Engineer: The target is a response regulator transcription factor from Streptomyces, possibly just one domain: MINVVIAHDQALLQAGLRNVLGDEVNIRVVGTCQRSDVAETVERHRPKVVVLGDHASRARTLSSIDVLHSIRTPPKVVLLASRLDDSLTADALMKGASGVLEQDSTPELLVSAIRVAATGGQVLANPASRTVVSLLNQGGIEPAIRERAGTLTPREIEVCALLAEGLSNTEIALRLHLSVATVKDHTRAIYMKLGTPNRVRAAILMYQLGMFAPANATLAS

The starting design is a 65-residue minibinder: SNKEEEIVVEKLLRAIKNEIEEGDSSKELIKELIRILIRMARGVGDTPFLREIISELNSLLAALQ

Modelled complex:
């Protein structure tokens, strides 16, 4: 059971978010509040995840994330931005947000972000993923697949990231100083763990799960 | 505004080409993947870059006949 607090100043949006999340198995909205009351509400309900609306002031938005992280048992934070930009996204993630989504994101993307955040994962809501993830998530993602993706070894993660970058087995082998046969062994293990039949489906699943590194990974890492 | 999404579409096109060359997927599965990527590219937008990708995907689809 994932207990969620919604912190947003618009009552109609709160009601809409409560309705969307109320239909989901194992998600419970335990409280709603205005953003100014989020710390008190979180201390009262001890939610796993907070869906936090942004403020016109970037500084207030980032300060709210800092306050939530100072609470004794800090919740995971999914920021719901009225206008998504790379600067706010980067700063929120640096402050420890588990996700940054645009306010008009699909219900499915929001649900996915909450589930990933609750498991300690991070959803990268860069502009490149909004339309792609929305189109791919029309069928949803089984929870068992998310758990199995968590079983990838560090080497399998490296290979999977390079598959998603569009590299061939030969290119991956050169990059990682492996034989092509070894790369094929890793891809077979990845396909088995992810439940995917090929590299294309594995890459799509990585985008759907938000486990793929952002286009600016050199900056973020 | 859609440059990052265009990059993802391009990377998936490269993955399809690598699957055709190196993978074990059936012709029918490859056709399904191509159709999915065309839909994604159209959903991203209508740019010269995306039109070139869609044209290449249609050529691949025709070649798989």
């Amino acid at each position: 059971m994932i207990n969620v607090v919604i912190a947003h100043d618009q009552a109609l949006l709160q009601a809409g978010l409560r309705n969307v999340l109320g239909d989901e198995v194992n998600i419970r909205v335990v409280g709603t509040c205005q953003r100014s009351d989020v710390a008190e509400t979180v201390e009262r309900h001890r939610p796993k995840v907070v869906v936090l609306g942004d403020h016109a002031s970037r500084a207030r938005t980032l300060s709210s994330i800092d306050v939530l992280h100072s609470i004794r048992t800090p919740p995971k934070v999914v920021l719901l931005a009225s206008r998504l930009d790379d600067s706010l996204t980067a700063d929120a993630l640096m402050k420890g947000a588990s996700g940054v989504l645009e306010q008009d994101s699909t219900p499915e993307l929001l649900v996915s972000a909450i589930r990933v955040a609750a498991t300690g994962g991070q959803v990268l809501a860069n502009p490149a993923s909004r339309t792609v993830v929305s189109l791919l998530n029309q069928g949803g993602i089984e929870p068992a697949i998310r758990e199995r993706a968590g079983t990838l070894t560090p080497r399998e993660i490296e290979v999977c990231a390079l598959l998603a970058e569009g590299l061939s087995n030969t290119e991956i082998a050169l990059r990682l100083h492996l034989s092509v046969a070894t790369v094929k062994d890793h891809t077979r293990a990845i396909y088995m763990k992810l439940g995917t039949p090929n590299r294309v489906r594995a890459a799509i699943l990585m985008y759907q799960l938000g486990m793929f590194a952002p286009a600016n990974a050199t900056l973020a890492s | 505004s859609n440059k990052e999404e265009e990059i993802v579409v391009e990377k998936l096109l490269r993955a399809i080409k690598n699957e055709i060359e190196e993978g074990d997927s059936s012709k029918e599965l490859i056709k399904e993947l191509i159709r999915i990527l065309i839909r994604m590219a159209r959903g991203v937008g209508d740019t010269p870059f995306l039109r070139e990708i869609i044209s290449e995907l249609n050529s691949l689809l025709a070649a798989l006949q």

How does it sit?

Analyst: All structures and binding effects here are model predictions, with no assay behind them. The binder's first helix makes most of the contacts. Its Val8, Leu12, Ala15 and Ile16 cover a hydrophobic patch formed by target Val200, Ile204 and Tyr207. Lys11 and Glu22 form salt bridges with target Glu165 and Arg199, while Asn18 hydrogen-bonds to the backbone of target Gly166 and Leu167. From the second helix, Leu33 meets target Val200 and Arg201, and Met40 meets Val132, Leu135 and Leu136. Numbers above 65 always belong to the target.

Engineer: Each round builds on the best design so far, the parent. Would ordering glutamate 4 to tyrosine, lysine 11 to tryptophan, glutamate 19 to leucine and leucine 29 to threonine give me a better binder?

Analyst: No, a far worse one is predicted. Tyr4 removes a like charge near target Asp86 and adds packing, but Trp11 gives up the Glu165 salt bridge. Leu19 keeps its neighbours and Thr29 stays peripheral. Asn18 and Glu22 also lose backbone hydrogen bonds, so polar losses may outweigh the added packing.

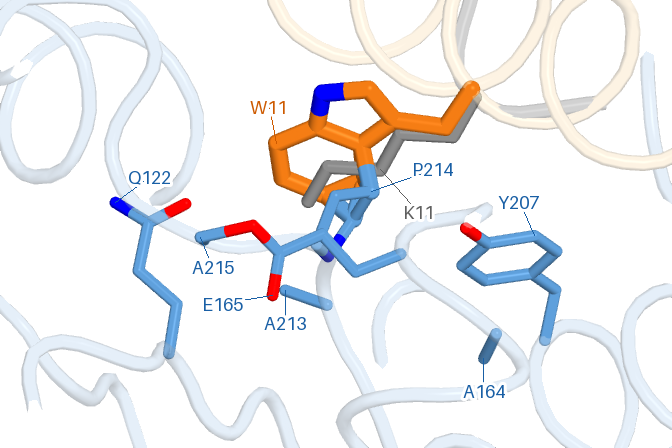
Lysine 11 to tryptophan near target Glu165 and Pro214, overlaid on the new pose, with the old side chain gray, the new orange and target residues blue. These views use one predicted model apiece and draw its polar contacts as dashes; a bond that most other predictions lack is treated as absent in the text.

Engineer: How does lysine 11 to proline with leucine 12 to phenylalanine look for binding?

Analyst: Poor; predicted binding deteriorates sharply, and no reliable pose emerges. Proline cannot pair with target Glu165 and tends to kink a helix, while phenylalanine may crowd Ile204 and Tyr207. Either could be responsible.

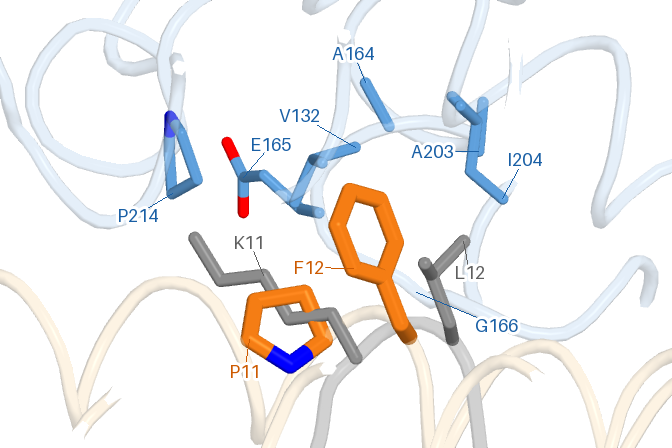
Lysine 11 to proline and leucine 12 to phenylalanine near target Glu165 and Ile204.

Engineer: If we make leucine 33 to methionine and valine 44 to glutamine, do we lose affinity?

Analyst: Yes, predicted affinity falls steeply, and the placement becomes uncertain. Leu33 rests on target Val200 and Arg201, whereas Val44 has no consistent partner. The contacts don't explain so large a loss.

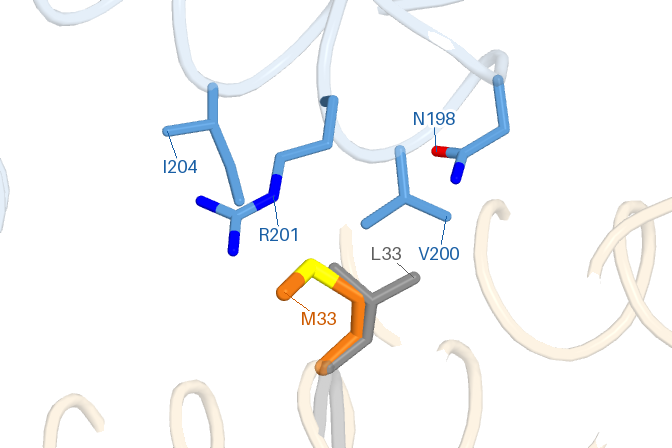
Leucine 33 to methionine, overlaid on the parent's pose near target Val200 and Arg201.

Engineer: True or false: the variant with leucine 12 to threonine and alanine 15 to arginine binds less tightly than the parent.

Analyst: True, it is predicted to bind far less tightly, with no dependable pose. Threonine offers target Ile204 and Tyr207 less hydrophobic surface, and arginine probably struggles to fit where a small alanine meets Val200.

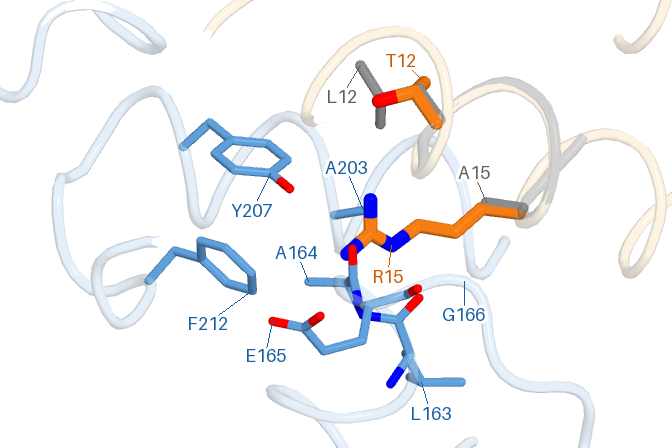
Leucine 12 to threonine and alanine 15 to arginine, overlaid on the parent's pose near target Ala164, Ala203 and Tyr207.

Engineer: Does combining alanine 15 to valine, glutamate 19 to aspartate, glutamate 22 to leucine and methionine 40 to serine strengthen or weaken the complex?

Analyst: It weakens the modelled complex greatly. Val15 touches more of the target, but the binder shifts and Leu12 leaves Ile204. Asp19 loses target Asn198, Ser40 loses Leu136, and Leu22 forfeits both the Arg199 salt bridge and the Asn169 backbone hydrogen bond. The blame could be shared.

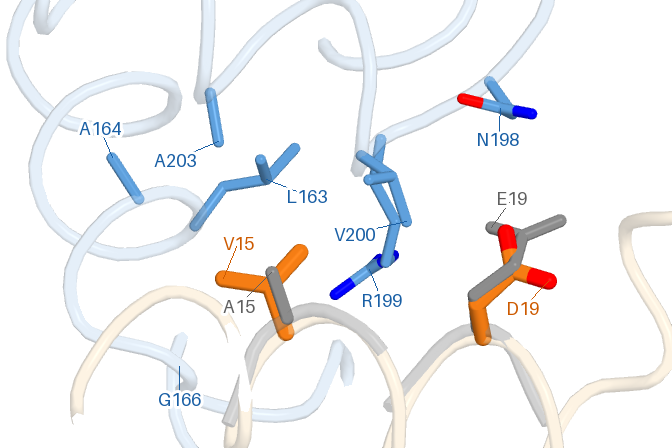
Alanine 15 to valine and glutamate 19 to aspartate, overlaid on the new pose near target Arg199, Val200 and Ala203.

Engineer: Would ordering glutamate 5 to lysine with glutamate 19 to arginine give me a better binder?

Analyst: No, a much worse one is expected, and its position is unresolved. Both substitutions reverse a charge. Glu5 lies against target Ala128 and Glu19 against Arg199, so repulsion between the new arginine and Arg199 is one plausible cause.

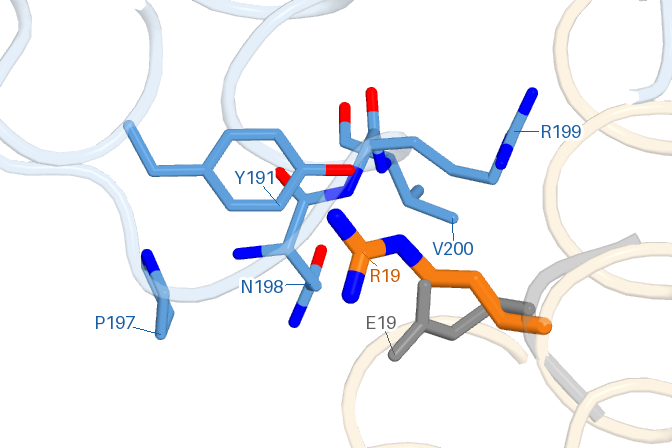
Glutamate 19 to arginine, overlaid on the parent's pose near target Asn198, Arg199 and Val200.

Engineer: How does glutamate 5 to aspartate with leucine 29 to methionine look?

Analyst: Promising: predicted binding improves, and this becomes the parent. Where Glu5 only leans on target Ala128, Asp5 hydrogen-bonds to Thr131 and the Arg130 backbone and nestles against Ser129 and Val132. Ser1 gains a backbone hydrogen bond to Ala128. Met29, like leucine, only brushes Pro197 and Asn198. That points toward aspartate's short, hydrogen-bond-accepting side chain, though it isn't tested alone.

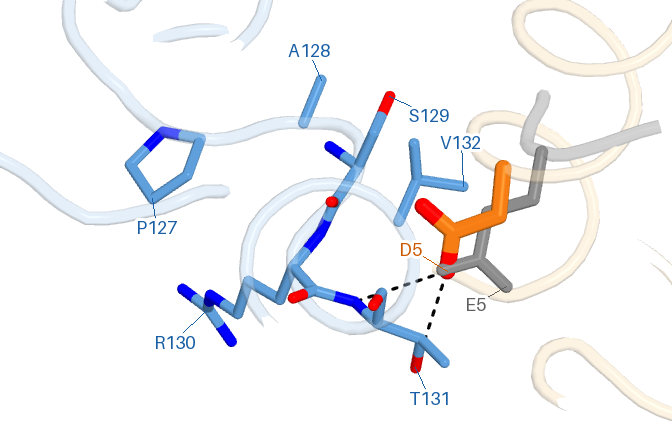
Glutamate 5 to aspartate beside target Ser129, Arg130, Thr131 and Val132.

Engineer: If we make serine 1 to lysine, arginine 14 to alanine, glutamate 22 to alanine and serine 25 to isoleucine, do we lose affinity?

Analyst: Yes, computed affinity drops heavily, leaving no trustworthy pose. Ala22 cannot pair with target Arg199, Ile25 lacks a hydroxyl for Asn198, and Ala14 offers Gly166 less surface. Ser1 bonds through its backbone, so lysine's effect there is unclear.

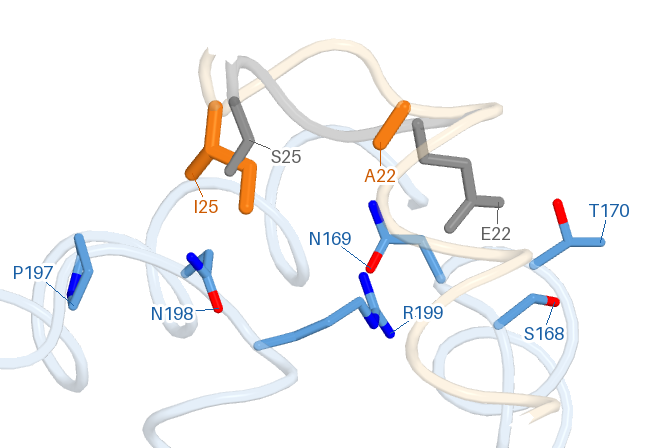
Glutamate 22 to alanine and serine 25 to isoleucine, overlaid on the parent's pose near target Asn169, Asn198 and Arg199.

Engineer: True or false: arginine 14 to tyrosine with glutamate 22 to alanine binds less tightly than the parent.

Analyst: True, far less tightly in the model, which cannot settle on a placement. Glu22's links to target Arg199 and Asn169 disappear again, suggesting they matter, but a tyrosine ring beside Gly166 could also hurt.

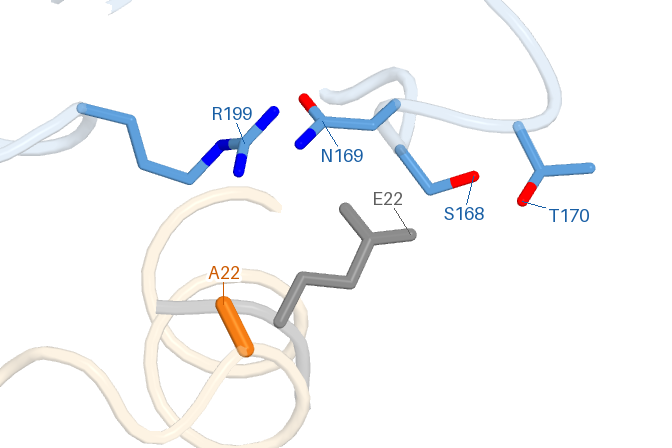
Glutamate 22 to alanine near target Ser168, Asn169 and Arg199.

Engineer: Does combining arginine 14 to tyrosine, alanine 15 to glutamine, glutamate 19 to methionine and aspartate 24 to arginine strengthen or weaken the complex?

Analyst: It weakens the predicted complex severely, and the pose is doubtful. Met19 removes the carboxylate that hydrogen-bonds to the target's Arg199 backbone in this parent. Gln15 may crowd Val200, and Tyr14 again changes the contact with Gly166. Asp24, in the loop, has no lasting contact to lose.

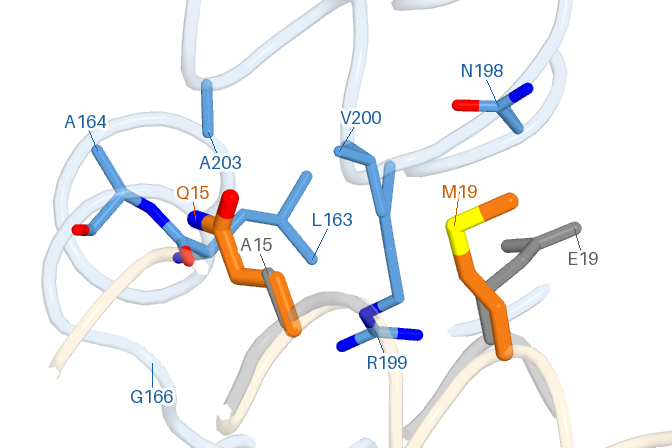
Alanine 15 to glutamine and glutamate 19 to methionine, overlaid on the parent's pose near target Arg199 and Val200.

Engineer: Would ordering lysine 11 to leucine, leucine 12 to methionine, arginine 14 to isoleucine and asparagine 18 to threonine give me a better binder?

Analyst: No, the prediction is far worse, without a convincing pose. The packing at 12 and 14 changes, Leu11 has no charge for target Glu165, and threonine is probably too short to copy Asn18's bonds to the Gly166 and Leu167 backbone.

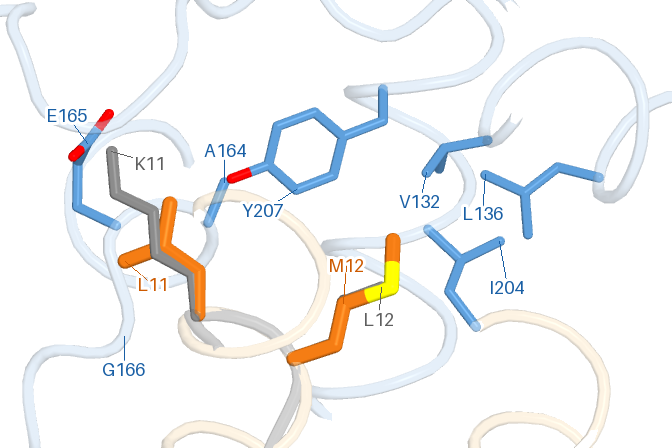
Lysine 11 to leucine and leucine 12 to methionine, overlaid on the parent's pose near target Glu165, Ile204 and Tyr207.

Engineer: How do serine 1 to phenylalanine, glutamate 4 to threonine, lysine 11 to isoleucine and asparagine 18 to glycine look together?

Analyst: Poor; expected binding deteriorates badly, with no clear docking. Positions 1 and 4 both touch target Ala128 in the parent. The likelier trouble is losing the Glu165 salt bridge and Asn18's hydrogen-bonding amide, with glycine also loosening the helix.

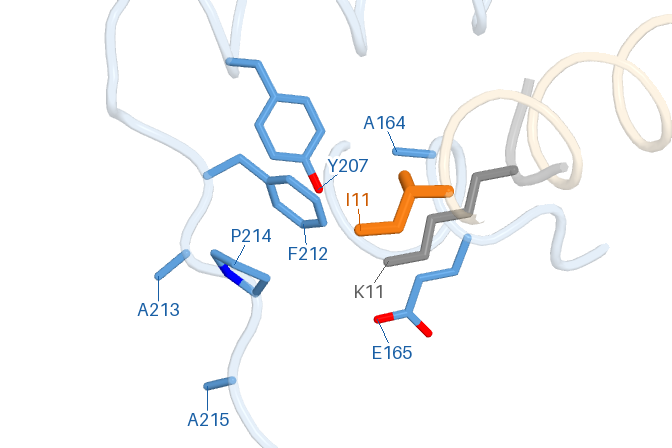
Lysine 11 to isoleucine near target Ala164, Glu165 and Pro214.

Engineer: If we make methionine 40 to glycine and valine 44 to isoleucine, do we lose affinity?

Analyst: No, predicted affinity is roughly kept, and the parent stays. Gly40 gives up methionine's packing against target Leu135 and Leu136, but Ile44 now presses on Val132 and the binder's Ile36 reaches Leu136. Neighbours may be compensating on this hydrophobic patch.

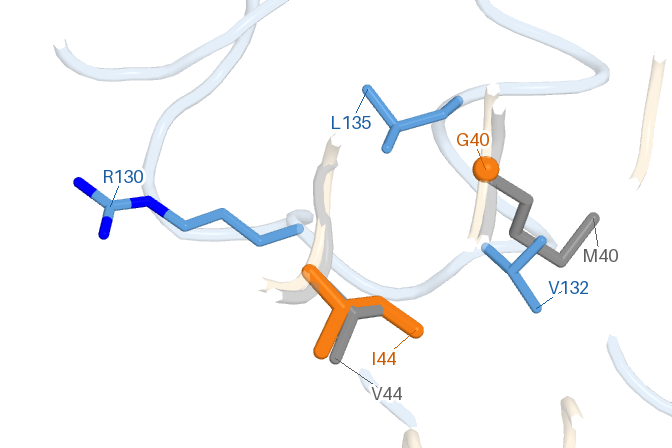
Methionine 40 to glycine and valine 44 to isoleucine, overlaid on the new pose near target Val132 and Leu135.

Engineer: True or false: the variant with valine 8 to isoleucine, aspartate 24 to glutamate, leucine 33 to histidine and methionine 40 to isoleucine binds less tightly than the parent.

Analyst: False; it is predicted to bind more tightly and becomes the parent. His33 keeps leucine's contacts with target Val200 and Arg201 and adds a hydrogen bond to Asn198. Ile40 covers Val132 as well as Leu135 and Leu136, Ile8 sits against Val132 and Tyr207, and Met29 settles onto Pro197. Glu24 stays unengaged. These gains apparently outweigh lost contacts with Ala128, Ser129 and, from Ala15, Val200, but no single substitution can take the credit.

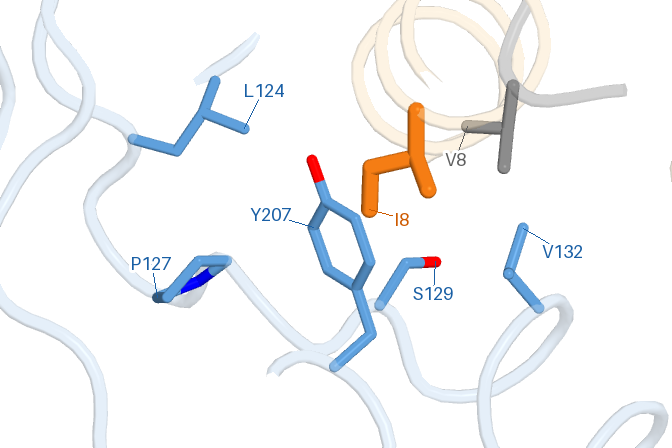
Valine 8 to isoleucine near target Val132 and Tyr207.

Engineer: Does combining glutamate 4 to methionine, asparagine 18 to arginine, glutamate 22 to lysine and isoleucine 40 to asparagine strengthen or weaken the complex?

Analyst: It weakens it drastically in the prediction, and no pose is credible. Glu4 has little contact to lose, but Arg18 and Lys22 replace hydrogen-bonding partners with positive charges beside target Arg199. Asn40 also sets a polar amide against Val132, Leu135 and Leu136.

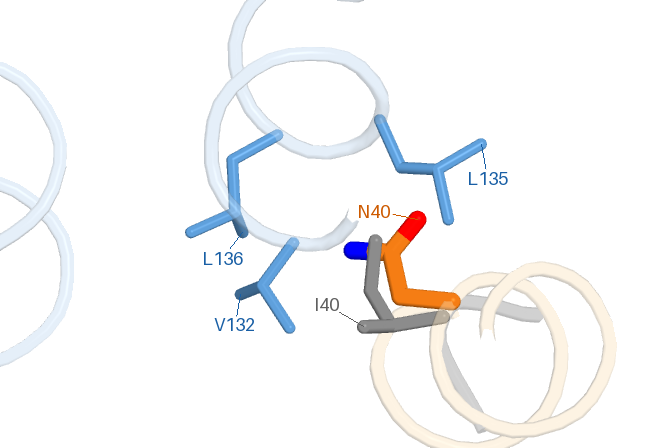
Isoleucine 40 to asparagine, overlaid on the parent's pose near target Val132, Leu135 and Leu136.

Engineer: Would ordering glutamate 4 to alanine, aspartate 5 to glutamate, isoleucine 7 to methionine and isoleucine 8 to valine give me a better binder?

Analyst: No, a worse one is predicted. Glu5 still hydrogen-bonds to target Thr131 but loses aspartate's bond to the Val132 backbone, and Met7 lets go of Leu219. Val8 keeps the same partners and Ala4 stays marginal. New hydrogen bonds from Glu24 to Tyr191 and Arg199 don't appear to compensate.

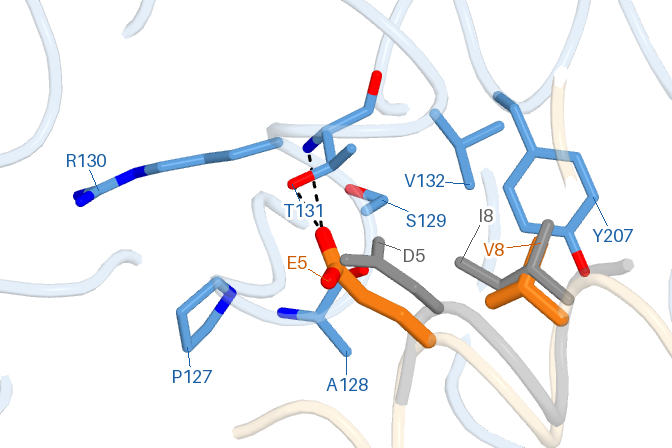
Aspartate 5 to glutamate and isoleucine 8 to valine near target Thr131, Val132 and Tyr207.

Engineer: How does aspartate 5 to glutamate with glycine 43 to lysine look?

Analyst: Poor; modelled binding deteriorates greatly. The longer Glu5 again holds target Thr131 but misses the Val132 backbone. Lys43 leans on Leu135, which glycine only grazes, perhaps bringing charge too near a hydrophobic patch. These modest changes don't fully explain the drop.

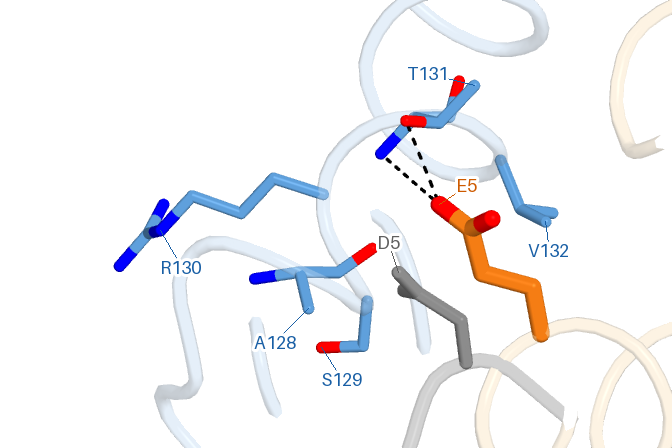
Aspartate 5 to glutamate near target Ser129, Thr131 and Val132.

Engineer: If we make glutamate 4 to leucine, leucine 12 to isoleucine, arginine 39 to proline and isoleucine 40 to threonine, do we lose affinity?

Analyst: Yes, predicted affinity falls. Leu4 gains packing around target Thr89, Ala90 and Leu124, and Asp5 pairs with Arg130. However, Ile12 trades Ala203 and Tyr207 for Ile204, Thr40 loses Val132, and Pro39 makes no regular contact and may distort the second helix.

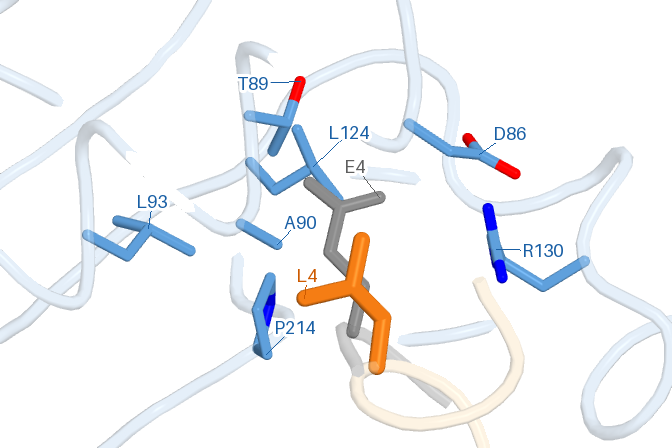
Glutamate 4 to leucine near target Thr89, Ala90 and Leu124.

Engineer: Which design comes out best?

Analyst: The one carrying Asp5, Ile8, Glu24, Met29, His33 and Ile40. It is predicted to bind far better than the start, with a confidently modelled interface: SNKEDEIIVEKLLRAIKNEIEEGESSKEMIKEHIRILIRIARGVGDTPFLREIISELNSLLAALQ

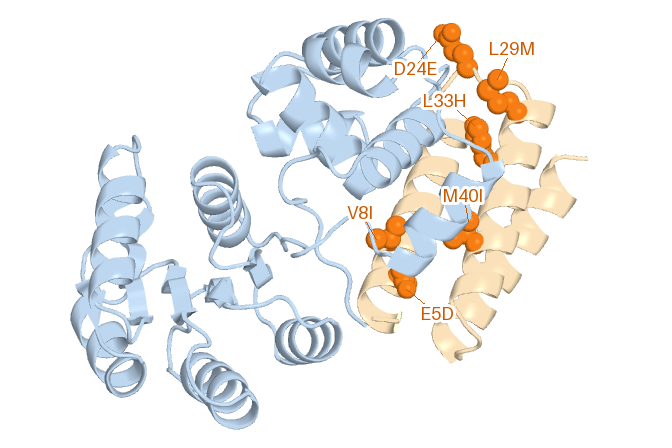
The final complex, with the target pale blue, the binder pale orange and side chains that differ from the start as orange spheres.

Engineer: What does this target want from a binder?

Analyst: The predictions favor a first helix with well-placed polar groups: aspartate at 5 for target Thr131 and the Val132 backbone, lysine at 11 for Glu165, asparagine at 18 for the Gly166 and Leu167 backbone, and glutamates at 19 and 22 beside Arg199. Among these, they favor aliphatic side chains at 8, 12 and 16 against Val132, Tyr207 and Val200, with arginine kept at 14 and a small residue at 15. Ser25 and His33 supply hydrogen bonds to Asn198, while the Val132, Leu135 and Leu136 patch suits hydrophobic cover from position 40 or its neighbours.

They disfavor positive charges near Arg199, prolines within the helices, and trading the polar anchors for hydrophobic bulk. Since every round combines substitutions, each single-position preference remains an inference.